# Tuning a nanobody against a Rhodobacterales metallopeptidase family protein

The target is a metallopeptidase family protein from Rhodobacterales, or possibly one domain of it.

Target sequence: MRHDDAHFERIARETVEAFPPALLKAAREVSLRVAEWPTPEMMADLDIRDPRDLTGLYEGTPLPEKSFSDPAPWPDTVWLFRQPILAEWRERPGQSLDELIAHVTVHEFAHHFGWSDEEIGRIAPWWE

Starting nanobody (VHH): QVQLQESGGGLVQAGGSLRLSCAASGTISRNNLMGWYRQAPGKEREFVATIMPGLPPDYADSVKGRFTISRDNAKNTVYLQMNSLKPEDTAVYYCAVFVNPFLVNSDDYAYWGQGTQVTVSS

In silico complex, binder last:
Amino acid sequence: MRHDDAHFERIARETVEAFPPALLKAAREVSLRVAEWPTPEMMADLDIRDPRDLTGLYEGTPLPEKSFSDPAPWPDTVWLFRQPILAEWRERPGQSLDELIAHVTVHEFAHHFGWSDEEIGRIAPWWE
Amino acid sequence: QVQLQESGGGLVQAGGSLRLSCAASGTISRNNLMGWYRQAPGKEREFVATIMPGLPPDYADSVKGRFTISRDNAKNTVYLQMNSLKPEDTAVYYCAVFVNPFLVNSDDYAYWGQGTQVTVSS
Repeated sequence: MRHDDAHFERIARETVEAFPPALLKAAREVSLRVAEWPTPEMMADLDIRDPRDLTGLYEGTPLPEKSFSDPAPWPDTVWLFRQPILAEWRERPGQSLDELIAHVTVHEFAHHFGWSDEEIGRIAPWWE
Repeated sequence: QVQLQESGGGLVQAGGSLRLSCAASGTISRNNLMGWYRQAPGKEREFVATIMPGLPPDYADSVKGRFTISRDNAKNTVYLQMNSLKPEDTAVYYCAVFVNPFLVNSDDYAYWGQGTQVTVSS
């Protein structure tokens, strides 16, 4: 099945490896994980009621906020949530699943580099 | 929109120093990737240095150890300190801000200044 966890991980990793050199070294240090659904704890922490609304998540301290004298207490992680992504893909005729996976991947990595959801939304939608 | 204005270029003898400045006006994220590129006559524009908060600066091999990029986020200004200048550094130097740092090879997602001439005499 080309829509399984291994497929999501492969597309996401290919997306990261295509990042420009300025970002690539730092991006490789971020843990990339695929899960079926967000956990109830993740949803509660983000005040999210419908798990389908959370296609990905960045957990960690963005690079501009990191401190040499006070290292982050947990590793930086980008999560992709397979079922929410599949649900969104099924509702968007004409968009490939691989493009949606890549879009979610870039979105969550942008948070690692310190971009807010609002700032990401103002970039010309490269996924359209 | 974002407008960029370079300054600090000029004529300098080999071994000398210059400091370039680039002031950005308009709406700019403090987290945008900013950088310097240069173009000598008859050559393609080439990467010199980039800076983004939270990352080490990145430099072309030809300038590493001689040039230092820095950024003052409060003034939306990026600087390039150029030391030990060589005639090969002669070029027009352009400041850039990348709105989408994941697509830096596309001019559609970058703002460029008008450039400042640096001439290094032997």

The site is mostly helical and spans target residues 18 to 26, 63 and 64, and parts of 106 to 123. Numbering is sequential along each chain and follows no antibody scheme. All changes are in the binder, whose recognition loops are CDR1, CDR2 and CDR3. Every structure, gain, loss and tie here is computed rather than measured.

## Round 1: Met52 to Ala, Val99 to Leu

Met52 lies in CDR2 and Val99 in CDR3. The starting design, our first running best, has no reliable placement on the target, so their contacts are unknown. Is the variant's predicted binding better, worse or the same?

Result: Worse. It also lacks a reliable placement, leaving the cause unclear.

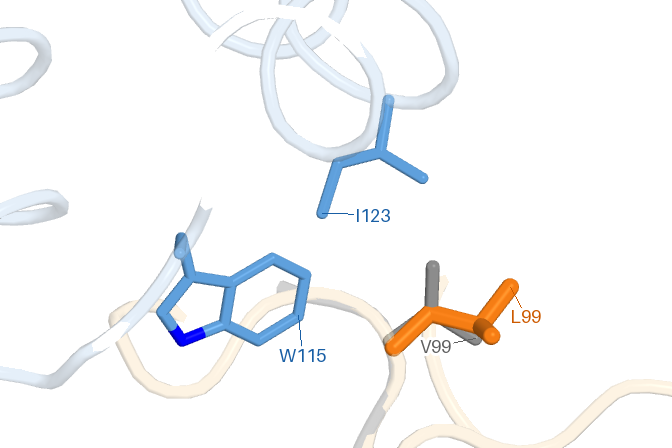
Val99 to Leu near target Trp115 and Ile123, with the old side chain gray, the new one orange and target residues blue. Here and below, any dashes link polar atoms that lie close in one sampled model; the discussion ignores those that don't recur across predictions.

## Round 2: Leu33 to Gly

This removes a CDR1 side chain whose partners are unknown. Can it be regarded as beneficial for modelled engagement?

Result: No, it is detrimental. No dependable pose emerges, and glycine may make the loop too flexible.

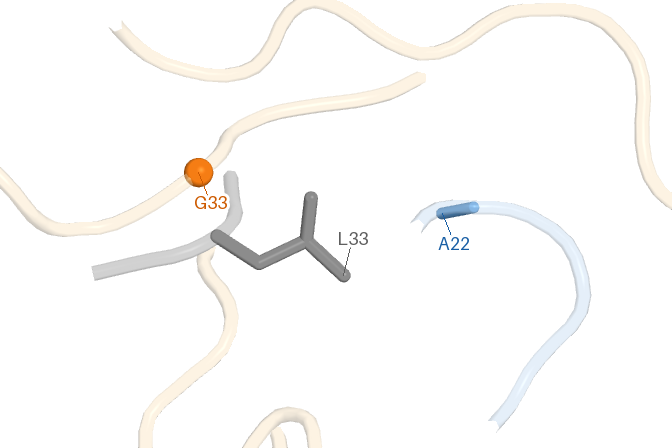
Leu33 to Gly near target Ala22.

## Round 3: Pro101 to Ser

Pro101, in CDR3, has no established contacts. Is the serine variant expected to hold the target more tightly?

Result: Seemingly not; its predicted grip loosens. Placement stays uncertain, but proline's ring may help shape the loop.

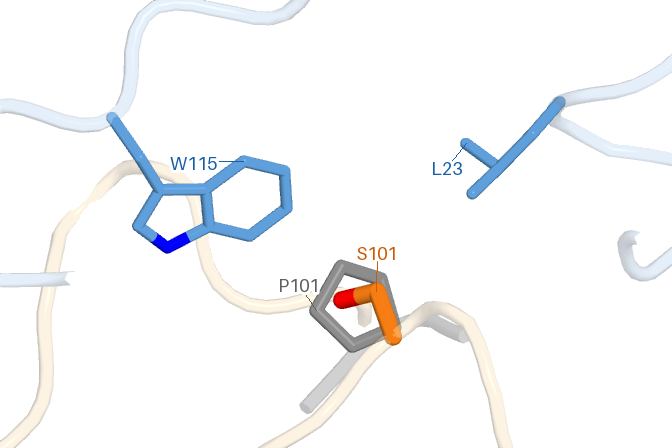
Pro101 to Ser near target Leu23 and Trp115.

## Round 4: Leu33 to Gly, Phe102 to His

The CDR1 glycine is paired with a more polar ring in CDR3, and neither old residue has known partners. Is computed binding better, worse or the same?

Result: Worse. With no trustworthy pose, contacts cannot explain why.

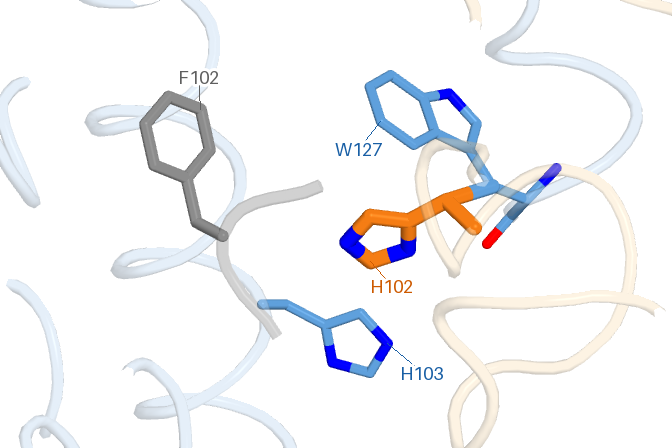
Phe102 to His near target His103 and Trp127, with the old binder laid onto the new pose.

## Round 5: Met52 to Tyr

A flexible CDR2 side chain with unknown contacts becomes an aromatic ring bearing a hydroxyl. Does this benefit predicted engagement?

Result: Yes, it is beneficial, and the variant becomes the running best. The binder now has a well-defined pose. Tyr52 rests against target Leu23 and Phe113 and hydrogen-bonds to target Trp115 and the Phe113 backbone. Combining hydrophobic packing with directional bonds probably anchors it.

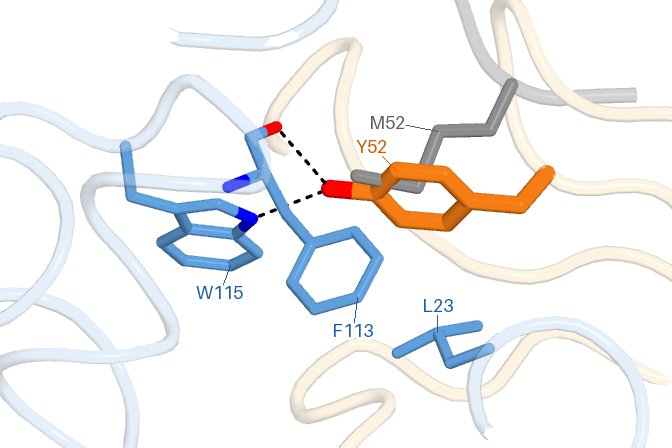
Met52 to Tyr with target Leu23, Phe113 and Trp115.

## Round 6: Ser29 to Phe, Tyr52 to Asn, Leu103 to Pro

Ser29 (CDR1) grazes target Trp115 and Glu119, Tyr52 makes the contacts just described, and Leu103 (CDR3) meets target Trp126. Does the modelled variant hold on more tightly?

Result: Seemingly not; its predicted grip loosens sharply. The pose becomes uncertain. Losing the tyrosine ring is a plausible cause, though the three changes cannot be separated.

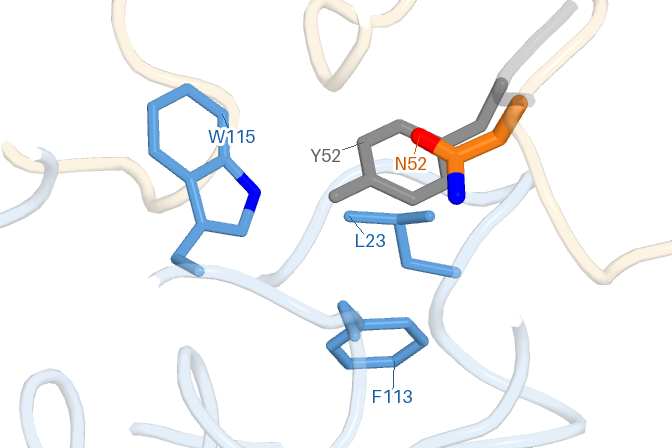
Tyr52 to Asn with target Leu23, Phe113 and Trp115.

## Round 7: Tyr109 to Ile

In CDR3, Tyr109 lies against target Ile123 and Trp126 and hydrogen-bonds to the latter's backbone. Is predicted binding better, worse or the same?

Result: Worse. Ile109 finds no steady partner, suggesting that it lacks the ring's reach. Elsewhere, binder Ser29 gains a hydrogen bond to target Glu119, but binder Leu55 and Asp58 lose packing against target Phe113 and Ala22, respectively.

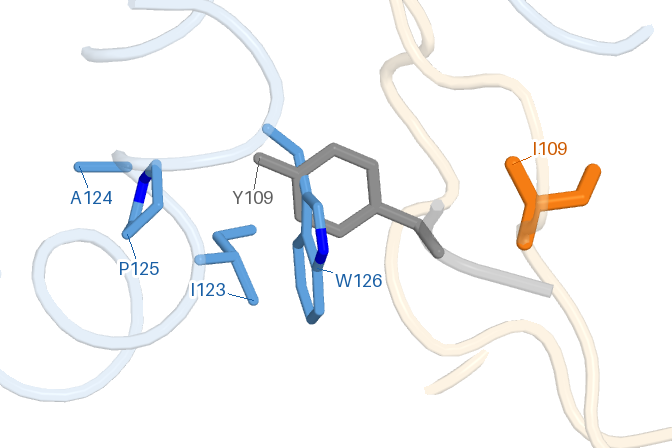
Tyr109 to Ile with target Ile123 through Trp126.

## Round 8: Ser29 to Phe, Leu33 to Thr, Pro101 to Asp

Ser29 makes only glancing contact, while Leu33 meets target Pro20 and Pro101 meets target Trp115. Can these changes be considered beneficial for computed engagement?

Result: No, they are strongly detrimental. No reliable pose remains, perhaps because polar groups replace two nonpolar contacts.

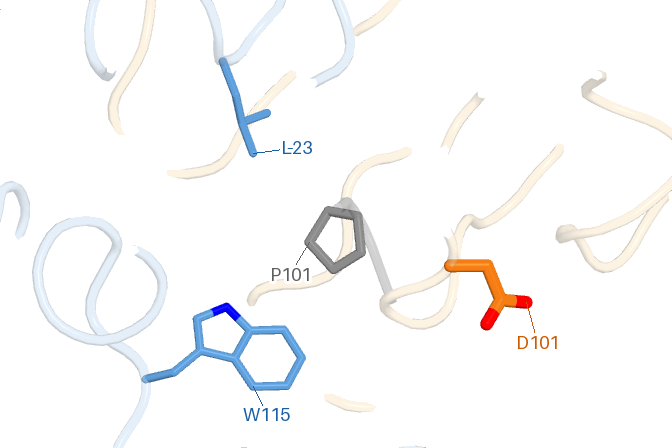
Pro101 to Asp, overlaid on the earlier pose, with target Leu23 and Trp115.

## Round 9: Leu33 to Ser, Phe102 to Asp

Leu33 touches target Pro20, and Phe102 nestles among target Phe19, Leu23, Val106, Ala110 and Phe113. Is a tighter hold expected?

Result: Seemingly not; the predicted grip is far looser. The binder cannot be placed with confidence. Burying a charge in that oily pocket is probably costly, although Ser33 may contribute.

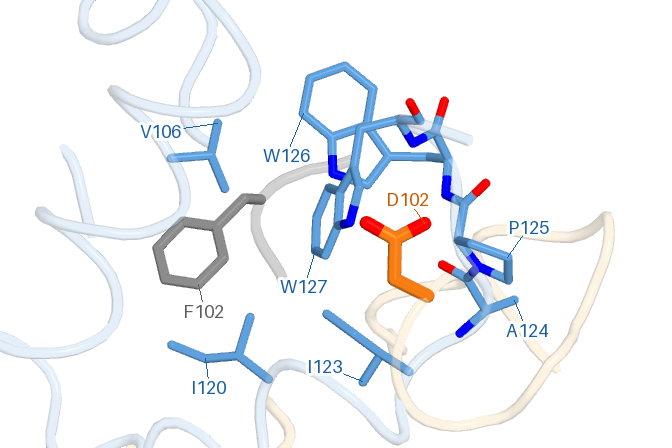
Phe102 to Asp, overlaid on the earlier pose, with target residues including Val106, Ile123 and Trp126.

## Round 10: Tyr109 to Phe

This takes the hydroxyl from the binder residue that hydrogen-bonds to the target's Trp126 backbone. Is modelled binding better, worse or the same?

Result: About the same, so the running best stands. The ring still meets target Ile123 and Trp126, and the lost hydrogen bond appears dispensable.

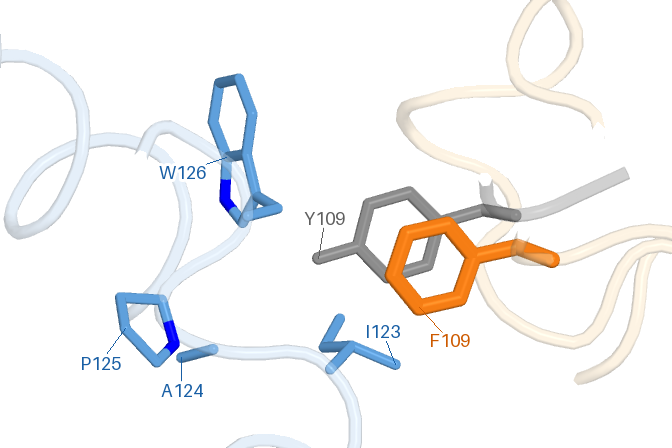
Tyr109 to Phe with target Ile123 through Trp126.

## Round 11: Ser29 to Trp, Asp58 to Gln

Ser29 brushes target Trp115 and Glu119, and Asp58 (CDR2) sits against target Ala22. Does the pair benefit predicted engagement?

Result: No, it is detrimental. Trp29 covers target Trp115, Arg122 and Ile123, while Gln58 only skims target Pro21 and Ala22. Either change could be responsible, so added contact is no guarantee of improvement.

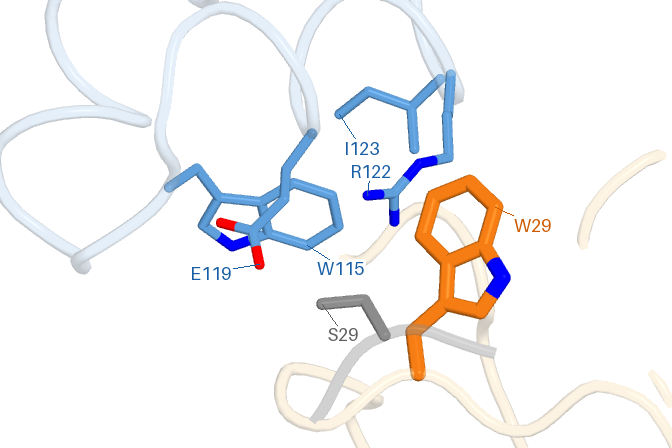
Ser29 to Trp with target Trp115, Glu119, Arg122 and Ile123.

## Round 12: Ser29 to Gly, Thr50 to Phe

Ser29 lightly touches target Trp115 and Glu119, and Thr50 (CDR2) just reaches target Ala22. Is the variant computed to hold on more tightly?

Result: Seemingly not; its modelled grip loosens. Placement becomes doubtful, possibly through crowding by Phe50 or flexibility from Gly29.

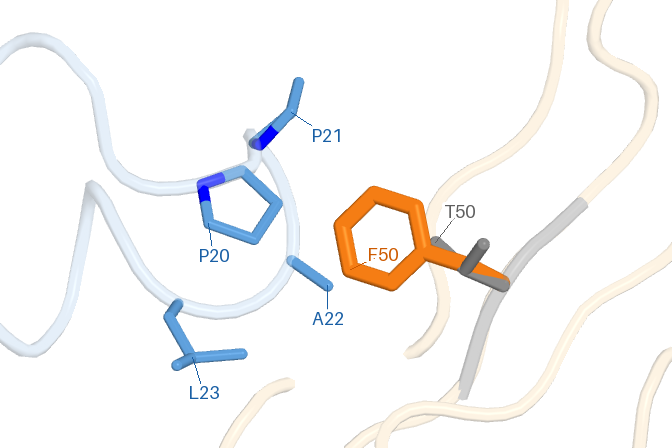
Thr50 to Phe, overlaid on the earlier pose, with target Pro20 through Leu23.

## Round 13: Thr50 to Arg

The small residue beside target Ala22 now changes alone, becoming long and charged. Is predicted binding better, worse or the same?

Result: Far worse, with no dependable pose. Together with round 12, this suggests there is little room for bulk here.

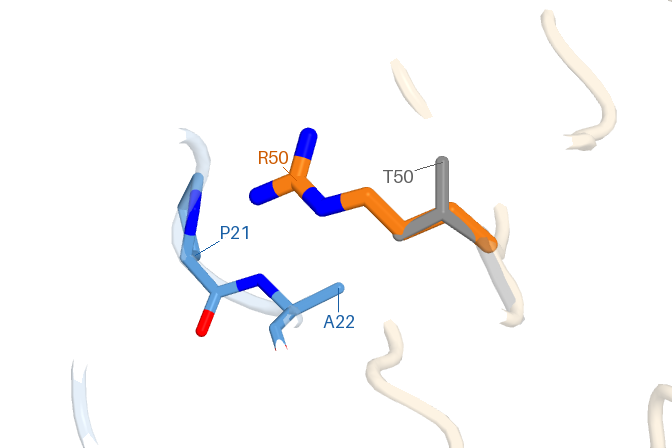
Thr50 to Arg, overlaid on the earlier pose, with target Pro21 and Ala22.

## Round 14: Leu103 to Asn, Val104 to Ile, Tyr109 to Phe

In CDR3, Leu103 contacts target Trp126, Val104 target Pro20, and Tyr109 target Ile123 and Trp126. Can the trio be regarded as beneficial for modelled engagement?

Result: Yes, it is beneficial, and all three changes enter the running best. Asn103 and Ile104 keep the same partners, while binder Phe109 retains only target Ile123. Since Tyr109 to Phe alone is neutral, the gain probably involves the other changes, though the contacts do not show how.

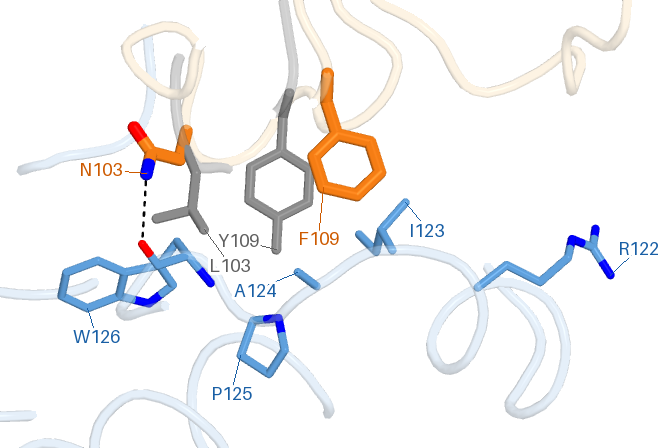
Tyr109 to Phe and Leu103 to Asn with target Arg122 through Trp126.

## Round 15: Tyr52 to Leu

Tyr52 packs against target Leu23 and Phe113 and bonds to target Trp115 and the Phe113 backbone. Is leucine expected to hold on more tightly?

Result: Seemingly not; the predicted grip loosens greatly. Leu52 scarcely reaches target Leu23. Binder Leu33, Leu55 and Pro101 also lose contacts, although binder Arg30 gains a hydrogen bond to the target's Gly114 backbone. Hydrophobicity alone apparently cannot replace the ring and hydroxyl.

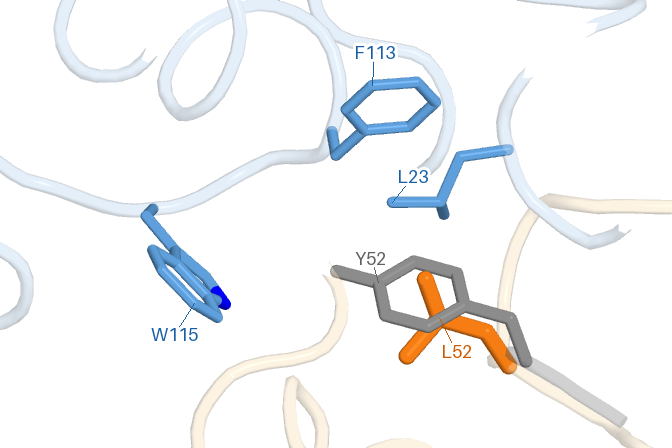
Tyr52 to Leu with target Leu23, Phe113 and Trp115.

## Round 16: Gly54 to Tyr, Ser106 to Asp

Neither Gly54 (CDR2) nor Ser106 (CDR3) touches the target consistently. Is computed binding better, worse or the same?

Result: Better, and both changes join the running best. Tyr54 reaches target Pro64, and binder Phe102 adds target Ile123, while binder Pro101 loses target Leu23. Aromatic rings pack well against proline, which may explain the gain. Asp106 has no steady contact but could help indirectly.

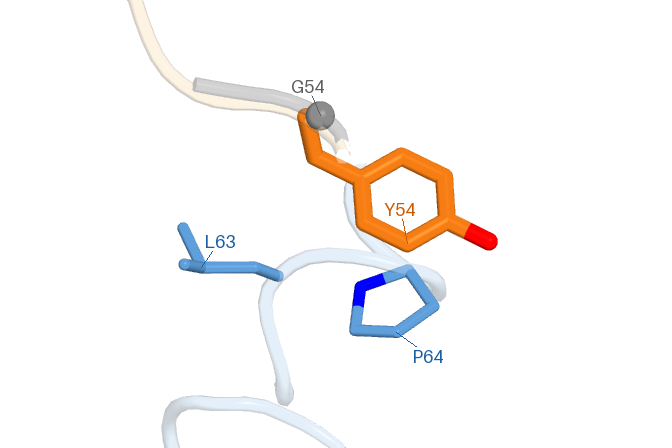
Gly54 to Tyr with target Leu63 and Pro64.

## Round 17: Arg30 to Ser, Leu33 to Met, Leu55 to Val

Arg30 (CDR1) grazes target Glu119, Leu33 meets target Pro20, and Leu55 (CDR2) lies against target Ala26, Leu63 and Phe113. Do these changes benefit predicted engagement?

Result: No, they are roughly inconsequential and are not kept. Met33 adds target Leu23, but Ser30 loses contact, Val55 touches only lightly, and binder Asn31 and Tyr52 lose hydrogen bonds to the target's backbone. Gains and losses may cancel.

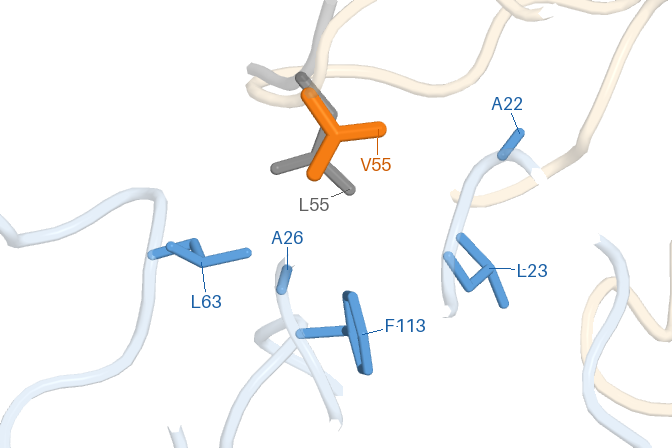
Leu55 to Val with target Ala22, Leu23, Ala26, Leu63 and Phe113.

## Round 18: Phe102 to Met, Phe109 to Leu

Binder Phe102 fills the target's hydrophobic pocket, and binder Phe109 leans on target Ile123. Does the modelled variant hold on more tightly?

Result: Seemingly not; its predicted grip is much looser. Met102 stays in the pocket and touches the target's own Phe109, but misses target Trp115 and Ile123. Binder Leu109 has no steady partner, and binder Tyr52 loses its bond to target Trp115. Both rings may matter, though their shares are unknown.

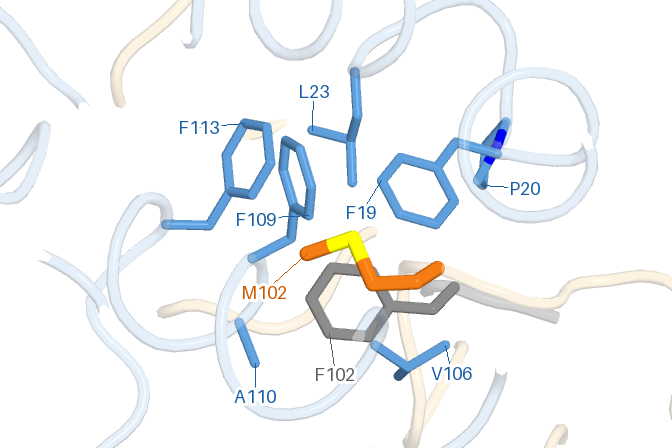
Phe102 to Met with target residues including Phe19, Leu23, Val106 and Phe113.

## The overall best and what this target wants

The best design comes from round 16. It carries Met52 to Tyr, Gly54 to Tyr, Leu103 to Asn, Val104 to Ile, Ser106 to Asp and Tyr109 to Phe. Its predicted binding is far better than the starting design's, and its interface is confidently modelled.

Final sequence: QVQLQESGGGLVQAGGSLRLSCAASGTISRNNLMGWYRQAPGKEREFVATIYPYLPPDYADSVKGRFTISRDNAKNTVYLQMNSLKPEDTAVYYCAVFVNPFNINDDDFAYWGQGTQVTVSS

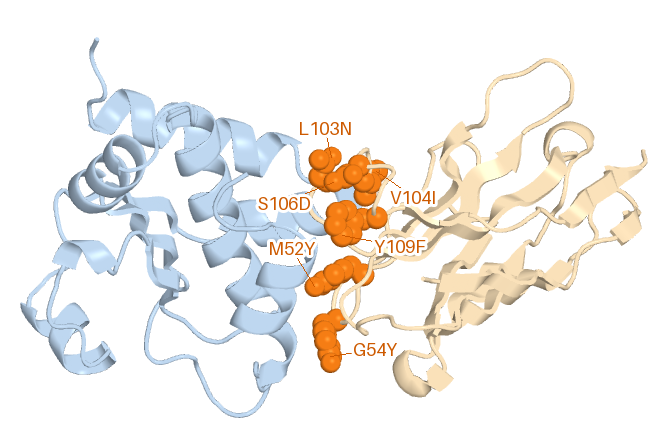
The final complex, with the target pale blue, the binder pale orange and side chains that differ from the start as orange spheres.

The predictions favor an aromatic core on the binder: Tyr52, packing and hydrogen-bonding around target Phe113 and Trp115, and Phe102, filling the pocket lined by target Phe19, Leu23, Val106, Ala110 and Phe113. Binder position 109 does best with a ring against target Ile123, with or without a hydroxyl.

Around that core, they favor nonpolar packing: Leu33 and Ile104 on target Pro20, Pro101 on target Trp115, and Leu55 on target Ala26, Leu63 and Phe113. Tyr54, introduced alongside Asp106, extends the interface to target Pro64, while binder Asn31 hydrogen-bonds to the target's Gly114 backbone.

They disfavor bulk at binder position 50, glycine at 33, serine at 101 and aliphatic replacements at 52 or 109. On the weaker evidence of combined changes, they also argue against large rings at 29 and polar or charged side chains at 102.